Nanobody variants against LC3C

How does a nanobody hold on to a surface that is partly oily and partly charged? The target, microtubule associated protein 1 light chain 3 gamma (LC3C) from Laurasiatheria, poses this problem with hydrophobic side chains set among lysines, arginines and glutamates. A binder gains by covering the oily groups, but pays for each polar group it takes out of water without supplying a partner.

The target sequence is: MQTPQKTQSLRPFKQRKSLATRQEEVAGIRAKFPNKIPVIVERYPREKFLPPLDKTKFLVPQELTMTQFLSIIRSRLVLGASEAFYLLVNNKSLVSMSVTMAEVYRDYQDEDGFVYVTYASQEMFGCLAPGRPCRPLQ

The starting nanobody is: EVKLVESGGGLVQPGGSLRLSCAASGFTFSIYLMGWYRQTPGKQRDLVADINRNGITIYGDSVKGRFTISRDNTKNTVYLQMNSLKPEDTAVYYCAAVSLDWDETSYWGQGTQVTVSS

Modelled complex:
């Protein structure tokens, strides 16, 4: 129906960089900071309410919990106090907020060595049913 | 050079209070997530509290309601007010400055000992 021009400025990181380039980036940064987790944070593709983040690539201390990570992302999104959002690993999985990024890395790292995280508003929550992968409501 | 210097630890009786301070220098303090972690020998560091650049706080379950984190961006200092201290609060307390930006490190202080004992 619609062909929004701004969709191209939000192309997934994997479509903007080759596997070899992504692997080189991870290898380089992990050699320099072995106790940090390279994370790609992107807006849920059909998200209509949350703003884009100022950056896509993050380097996260392995000791950080998902609760702390969410708090930092929230502060960068400049959300209102009542505005809720969710972090999904691999664009589909809600993980416990008490897990550390080390645990997320162990269980969810991509073949390129990044962890991929998507943020989505509560208005998209129906497509993010608890404990199940979601599909967009439309 | 980045420095995080903790102070205010010590020996205190159960039910007592302490106030920890962490003086920071060498980085743009106001944009970092500042936090306190604690560690007992042989265990991982556990989150005690943190406070983001917008003043939003998170507390570990065992300290919620007893501890209060605050920050003063004009003094580059983060504080931990610890009330109603219990023996299980005995640990080395570390100040941390967390950045998630690519190519930036997070920083840790050297720690200050808190001992809660009769």
């Amino acid at each position: 129906m619609q062909t929004p021009q701004k969709t191209q400025s939000l192309r997934p990181f994997k479509q903007r960089k080759s596997l070899a380039t992504r692997q080189e980036e991870v290898a380089g940064i992990r050699a320099k900071f072995p106790n940090k987790i390279p994370v790609i944070v992107e807006r849920y593709p059909r998200e209509k309410f949350l703003p884009p983040l100022d950056k896509t690539k993050f380097l996260v201390p392995q000791e950080l919990t998902m609760t702390q990570f969410l708090s930092i992302i929230r502060s960068r999104l400049v959300l209102g106090a009542s505005e809720a959002f969710y972090l999904l690993v691999n664009n589909k999985s809600l993980v416990s907020m008490s897990v550390t990024m080390a645990e997320v890395y162990r269980d969810y790292q991509d073949e390129d060595g990044f962890v991929y995280v998507t943020y989505a508003s509560q208005e998209m929550f129906g497509c993010l049913a608890p404990g199940r992968p979601c599909r967009p409501l439309q | 050079e980045v420095k995080l210097v903790e102070s205010g630890g010590g020996l205190v009786q159960p039910g007592g209070s302490l106030r920890l301070s962490c003086a920071a220098s060498g980085f743009t303090f106001s944009i970092y997530l500042m936090g306190w972690y604690r560690q007992t020998p042989g265990k991982q560091r556990d989150l005690v509290a943190d406070i983001n650049r917008n003043g939003i706080t998170i507390y570990g379950d065992s300290v919620k309601g007893r501890f209060t984190i605050s920050r003063d961006n004009t003094k580059n200092t983060v504080y931990l007010q610890m009330n109603s201290l219990k023996p299980e609060d005995t640990a080395v307390y570390y100040c941390a400055a967390v950045s998630l930006d690519w190519d930036e490190t997070s920083y840790w202080g050297q720690g200050t000992q808190v001992t809660v004992s009769s």

All structures and outcomes here are computed predictions, untested by experiment. Each variant makes one substitution in the best design so far, and only improvements are carried forward. Residues are numbered sequentially along each chain, not by an antibody scheme.

What does S106Q do in the binder's CDR3 loop? The variant scores below the starting design. Glutamine is a longer polar residue than serine, but neither design is placed reliably on the target, so contacts cannot explain the drop.

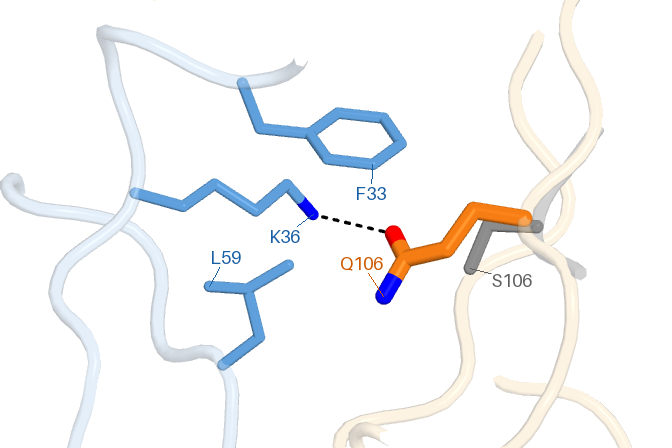
S106Q near target Phe33, Lys36 and Leu59, with the old binder laid onto the new pose, the old side chain gray, the new one orange and target residues blue. In every panel, a dashed line is a polar contact in that particular model; the description keeps to bonds found in a majority of the models.

How does S99D, also in CDR3, fare? It is expected to be a weaker binder than the start. A negative charge replaces a small hydroxyl, and the binding position is uncertain with either.

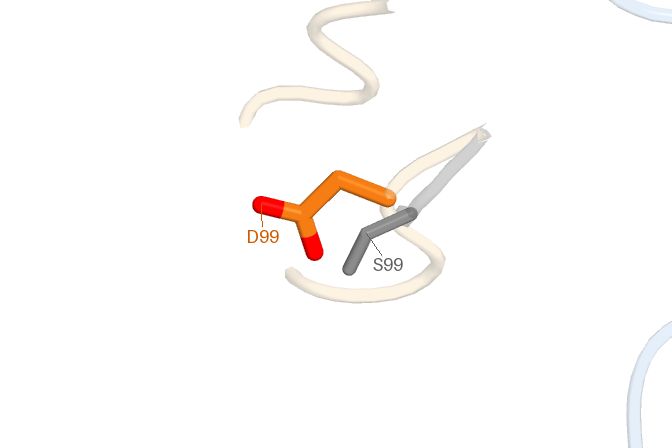
S99D, with the old binder laid onto the new pose and no target residue near enough to draw.

What about N52D in CDR2? This variant also scores below the start. Aspartate keeps the shape of asparagine while adding a charge, but without a dependable model of either complex the cause is unknown.

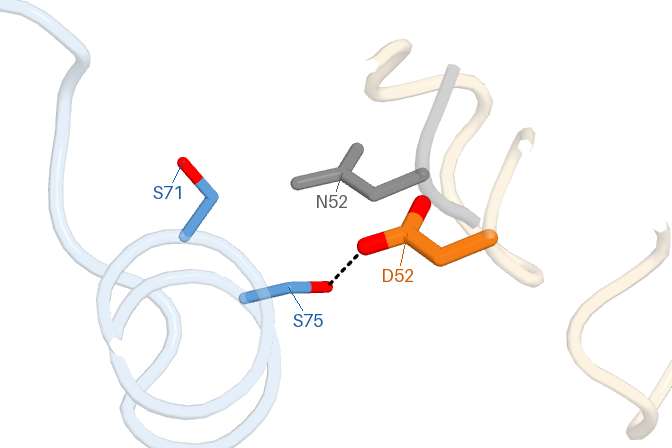
N52D with target Ser71 and Ser75.

What comes of lengthening a CDR2 acid with D50E? Weaker binding is predicted, and the start remains the best design so far. The charge sits one carbon farther out, and the nanobody still has no settled position.

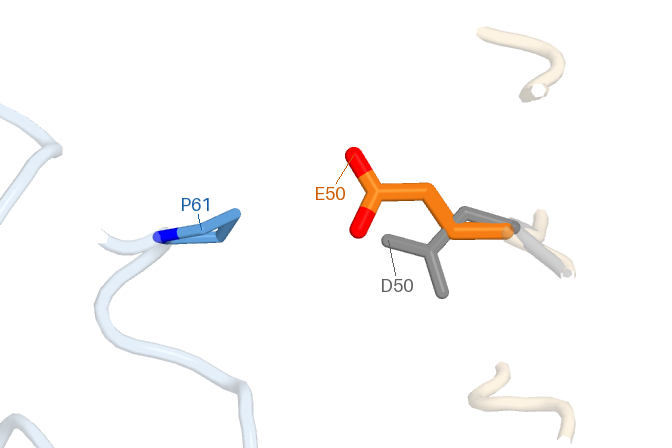
D50E near target Pro61, with the old binder laid onto the new pose.

How does V98L in CDR3 compare? It scores above the start and becomes the best design so far. The nanobody now takes a credible position, although its Leu98 makes no consistent contact with the target. The larger side chain may help indirectly, perhaps by shaping the loop.

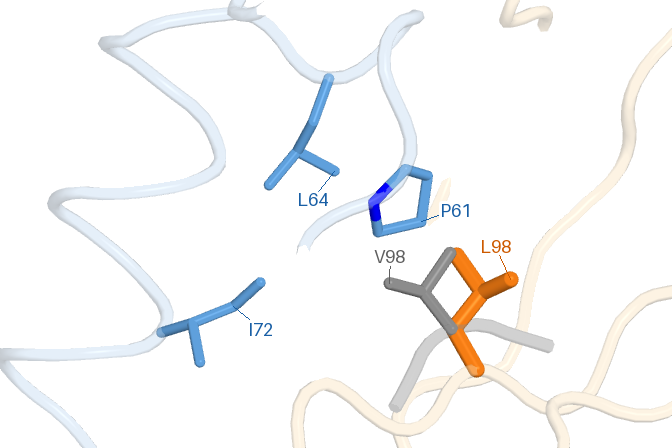
V98L with target Pro61, Leu64 and Ile72.

With Leu98 in place, what does T105Q do in CDR3? The variant is expected to be a far stronger binder, and the substitution is kept. Thr105 only grazes Phe33 in a target loop, whereas Gln105 rests against it. Elsewhere, the binder's framework Tyr37 gains contact with target Glu63 and a hydrogen bond to target Gln68, which binder Asp50 now also touches. The longer side chain plausibly reaches the aromatic ring more easily and helps seat the whole nanobody.

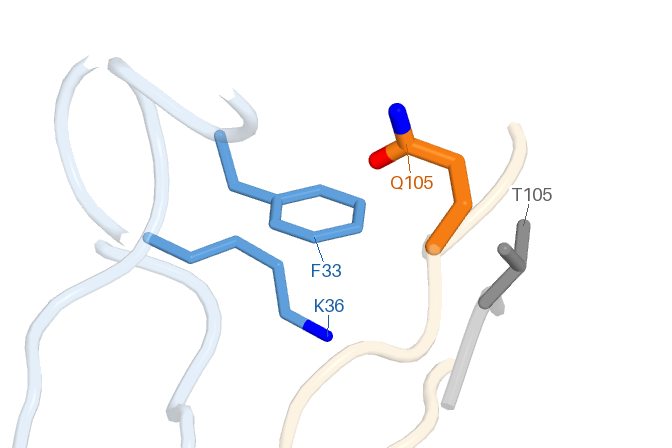
T105Q with target Phe33 and Lys36.

What is the effect of I58S in CDR2? It scores far below the best design so far. The binder's Ile58 lies against Thr67 and Gln68 on a target helix, and with serine the complex is no longer well defined. Even polar residues offer carbon surfaces for packing, and serine is probably too small to cover them.

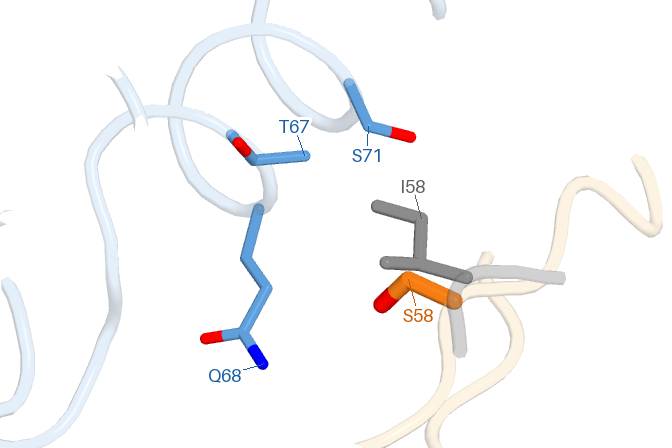
I58S with target Thr67, Gln68 and Ser71.

Does moving a methyl branch in CDR1, with L33I, matter? The result is expected to be a weaker binder. Both isomers touch target Ile72, so the contacts do not account for the difference. Branching next to the backbone may fit this spot less comfortably.

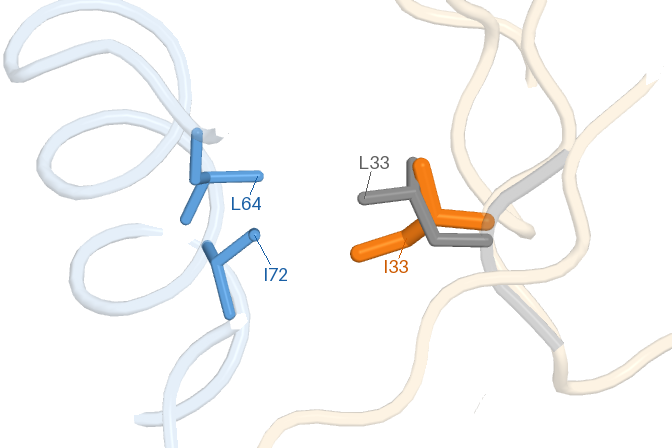
L33I with target Leu64 and Ile72.

What happens with W102L in CDR3? Predicted binding is far weaker. The binder's Trp102 nestles among target Ile29, Pro38, Lys57, Phe58, Leu59 and Phe114, a largely hydrophobic pocket between helix and strands. With leucine, the nanobody has no reliable placement. Leucine is oily too, but presumably cannot fill the space that the broad, flat indole occupies.

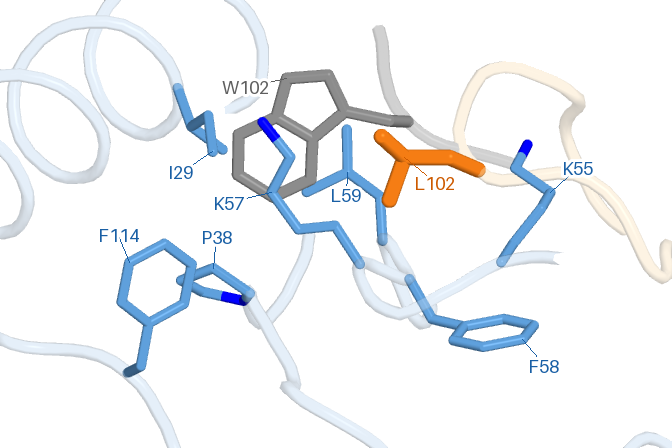
W102L with target Ile29, Pro38, Lys57, Phe58, Leu59 and Phe114.

How does a positive charge in CDR3, through L98K, turn out? It scores below the best design so far, in which Leu98 now leans on target Pro61. Lys98 keeps that contact and forms a salt bridge with target Glu63, while binder Asn52 gains a hydrogen bond to target Ser75. However, the binder's framework Trp108 loses contact with Glu63, and its Arg53 comes close to the like charge of target Arg76. These costs, with that of drawing lysine out of water, may outweigh the new bonds.

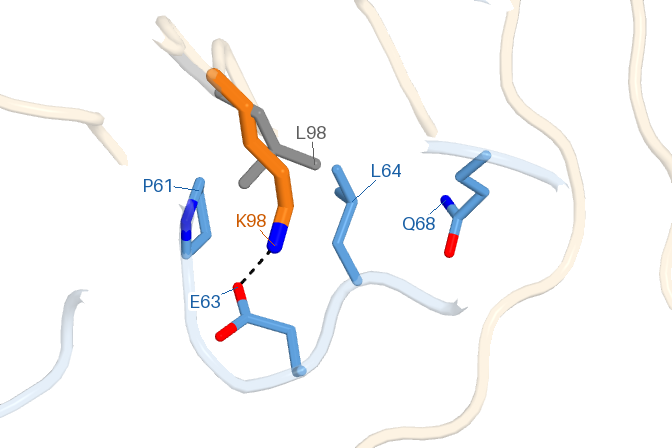
L98K with target Pro61, Glu63, Leu64 and Gln68.

What about exchanging aromatic residues with W102F? This variant is expected to be a much weaker binder. Trp102 occupies the pocket around target Pro38 and Phe114, while the phenylalanine version cannot be positioned with confidence. Taken with the leucine result, this suggests that the pocket needs tryptophan's size and shape as well as its hydrophobicity.

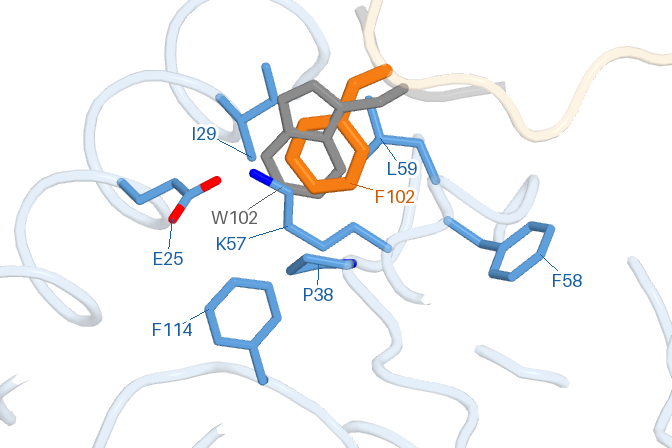
W102F with target Glu25, Ile29, Pro38, Lys57, Phe58, Leu59 and Phe114.

How does D103F, the next position along CDR3, compare? It scores below the best design so far. The binder's Asp103 touches Ile29 and forms a salt bridge with Lys32, both on a target helix. Phe103 retains only the Ile29 contact, so the lost charge pair is the likely cost.

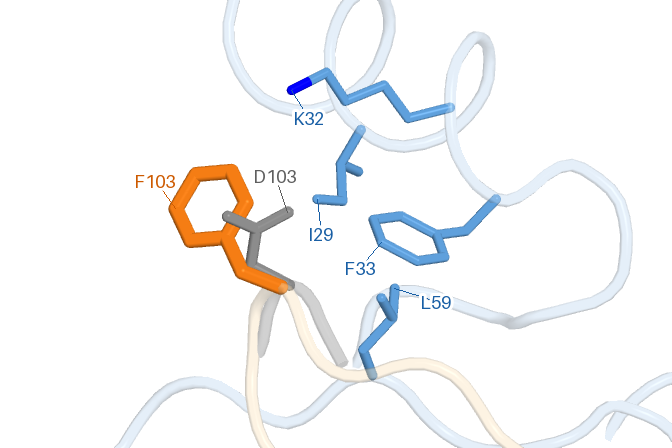
D103F with target Ile29, Lys32, Phe33 and Leu59.

And E104M, at the neighboring acid? It scores about the same, so Glu104 stays. Either residue hydrogen-bonds to target Lys36 through its backbone, which may be why the side chain matters little. Binder Asn52 also gains a hydrogen bond to target Ser75, with no evident net benefit.

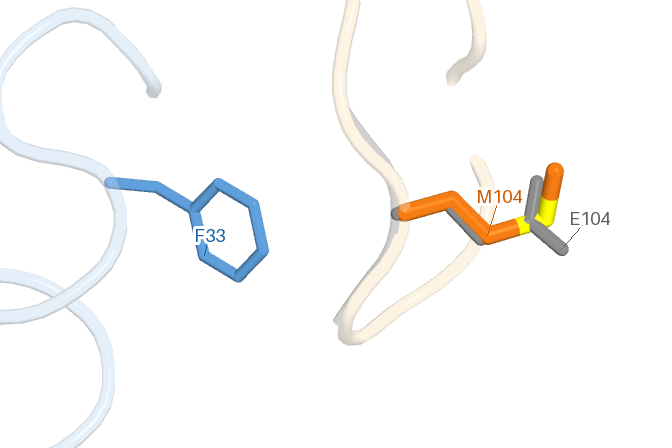
E104M with target Phe33.

What follows from D50Q in CDR2? The variant scores far below the best design so far. Both Asp50 and Gln50 touch and hydrogen-bond to target Gln68, so the contacts leave this large drop unexplained. Since glutamate also did worse in the starting design, extra length may be poorly tolerated here, and the lost charge could contribute.

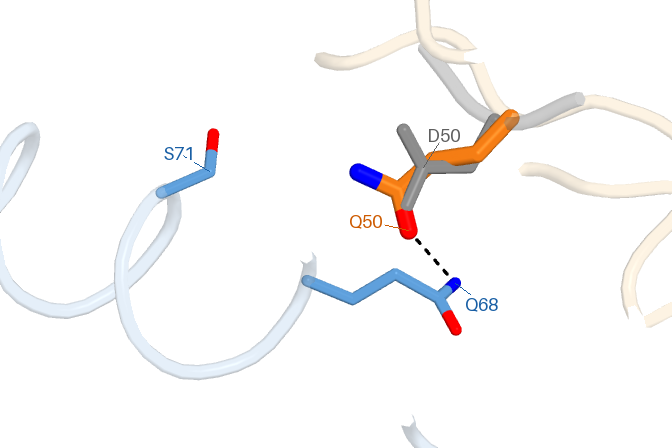
D50Q with target Gln68 and Ser71.

What does lengthening a CDR2 amide with N52Q do? It is expected to be a stronger binder and becomes the best design so far. Asn52 has no lasting contact with the target in the preceding design. Gln52 hydrogen-bonds to the backbone and side chain of target Ser71 and to Ser75, and lies against Ile72 on the same helix. The extra carbon seems to bring the amide within easy reach of these partners.

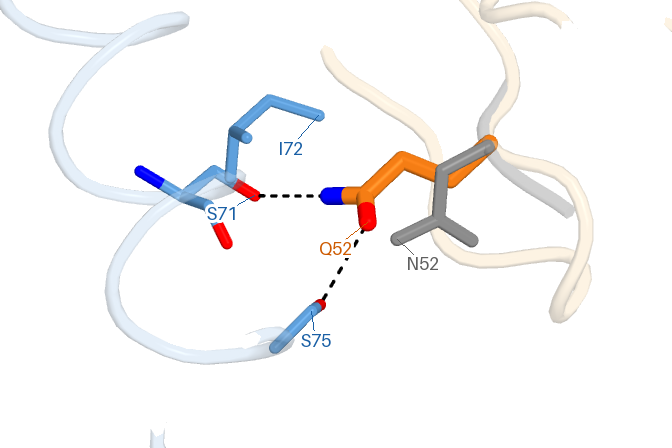
N52Q with target Ser71, Ile72 and Ser75.

How does Q105M in CDR3 fare? Predicted binding is essentially unchanged, and Gln105 is retained. Methionine sits against target Phe33 as glutamine does. With the shorter threonine far behind, this suggests that reach counts for more here than the amide group.

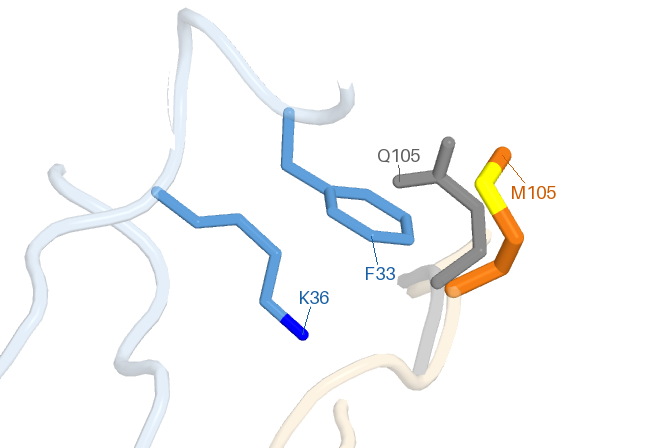
Q105M with target Phe33 and Lys36.

What is the effect of L100V in CDR3? It scores roughly level with the best design so far and is not carried forward. The binder's Leu100 touches target Val60, Pro61, Leu64, Phe69 and Ile72, while Val100 touches Phe58, Val60 and Ile72. Packing of binder Gln52 on target Ile72 and of binder Ile58 on target Ser71 is also lost. Both residues keep a backbone-to-backbone hydrogen bond with Leu59 on a target strand, and this, with the remaining hydrophobic contact, may be enough.

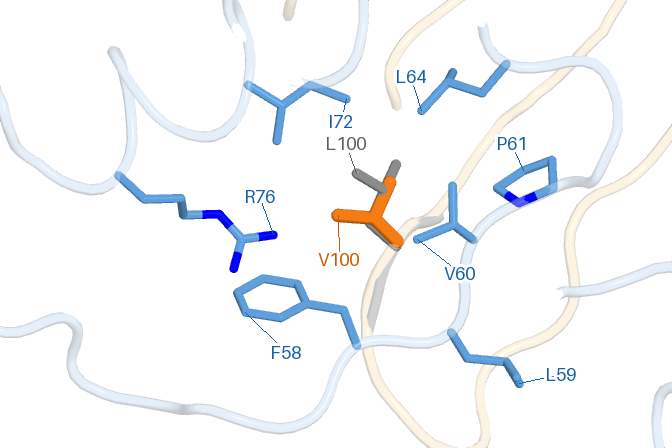
L100V with target Phe58, Leu59, Val60, Pro61, Leu64 and Ile72.

Which design is best overall? The one carrying V98L, T105Q and N52Q scores far above the start and has a confidently predicted interface.

Its sequence is: EVKLVESGGGLVQPGGSLRLSCAASGFTFSIYLMGWYRQTPGKQRDLVADIQRNGITIYGDSVKGRFTISRDNTKNTVYLQMNSLKPEDTAVYYCAALSLDWDEQSYWGQGTQVTVSS

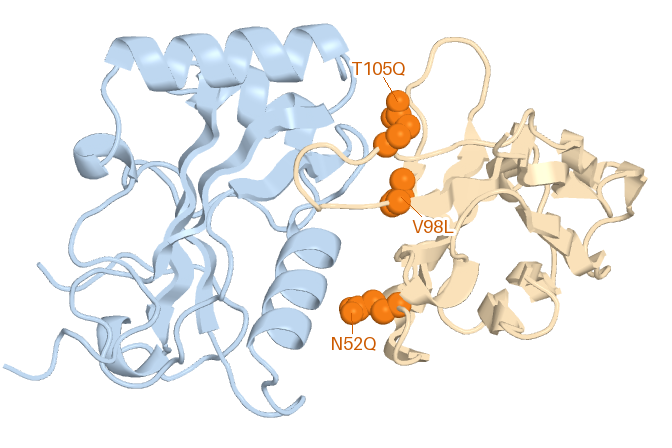
The whole final complex, with the target pale blue, the binder pale orange and the side chains that differ from the start as orange spheres.

What does this target want from a binder? The predictions favor a CDR3 anchored by tryptophan at 102, in the pocket around target Pro38, Leu59 and Phe114. They favor leucine at binder position 98 against target Pro61, a long side chain such as glutamine or methionine at 105 against target Phe33, and aspartate at 103 opposite target Lys32. Binder positions 100 and 104 bond through their backbones and are more forgiving, accepting leucine or valine and glutamate or methionine, respectively. The final model also pairs binder Asp101 with target Arg76, though no variant tests this.

Along the target helix from Thr67 to Ser75, the predictions favor a binder that combines packing from Leu33 and Ile58 with hydrogen bonds of suitable reach, from a short aspartate at 50 and a longer glutamine at 52. They weigh most heavily against shrinking Trp102 or Ile58, placing glutamine at 50 or leaving threonine at 105. They also disfavor lysine at 98, isoleucine at 33 and phenylalanine at 103. S106Q, S99D, N52D and D50E all score lower too, but only in a design whose placement is uncertain, so they say less about the interface.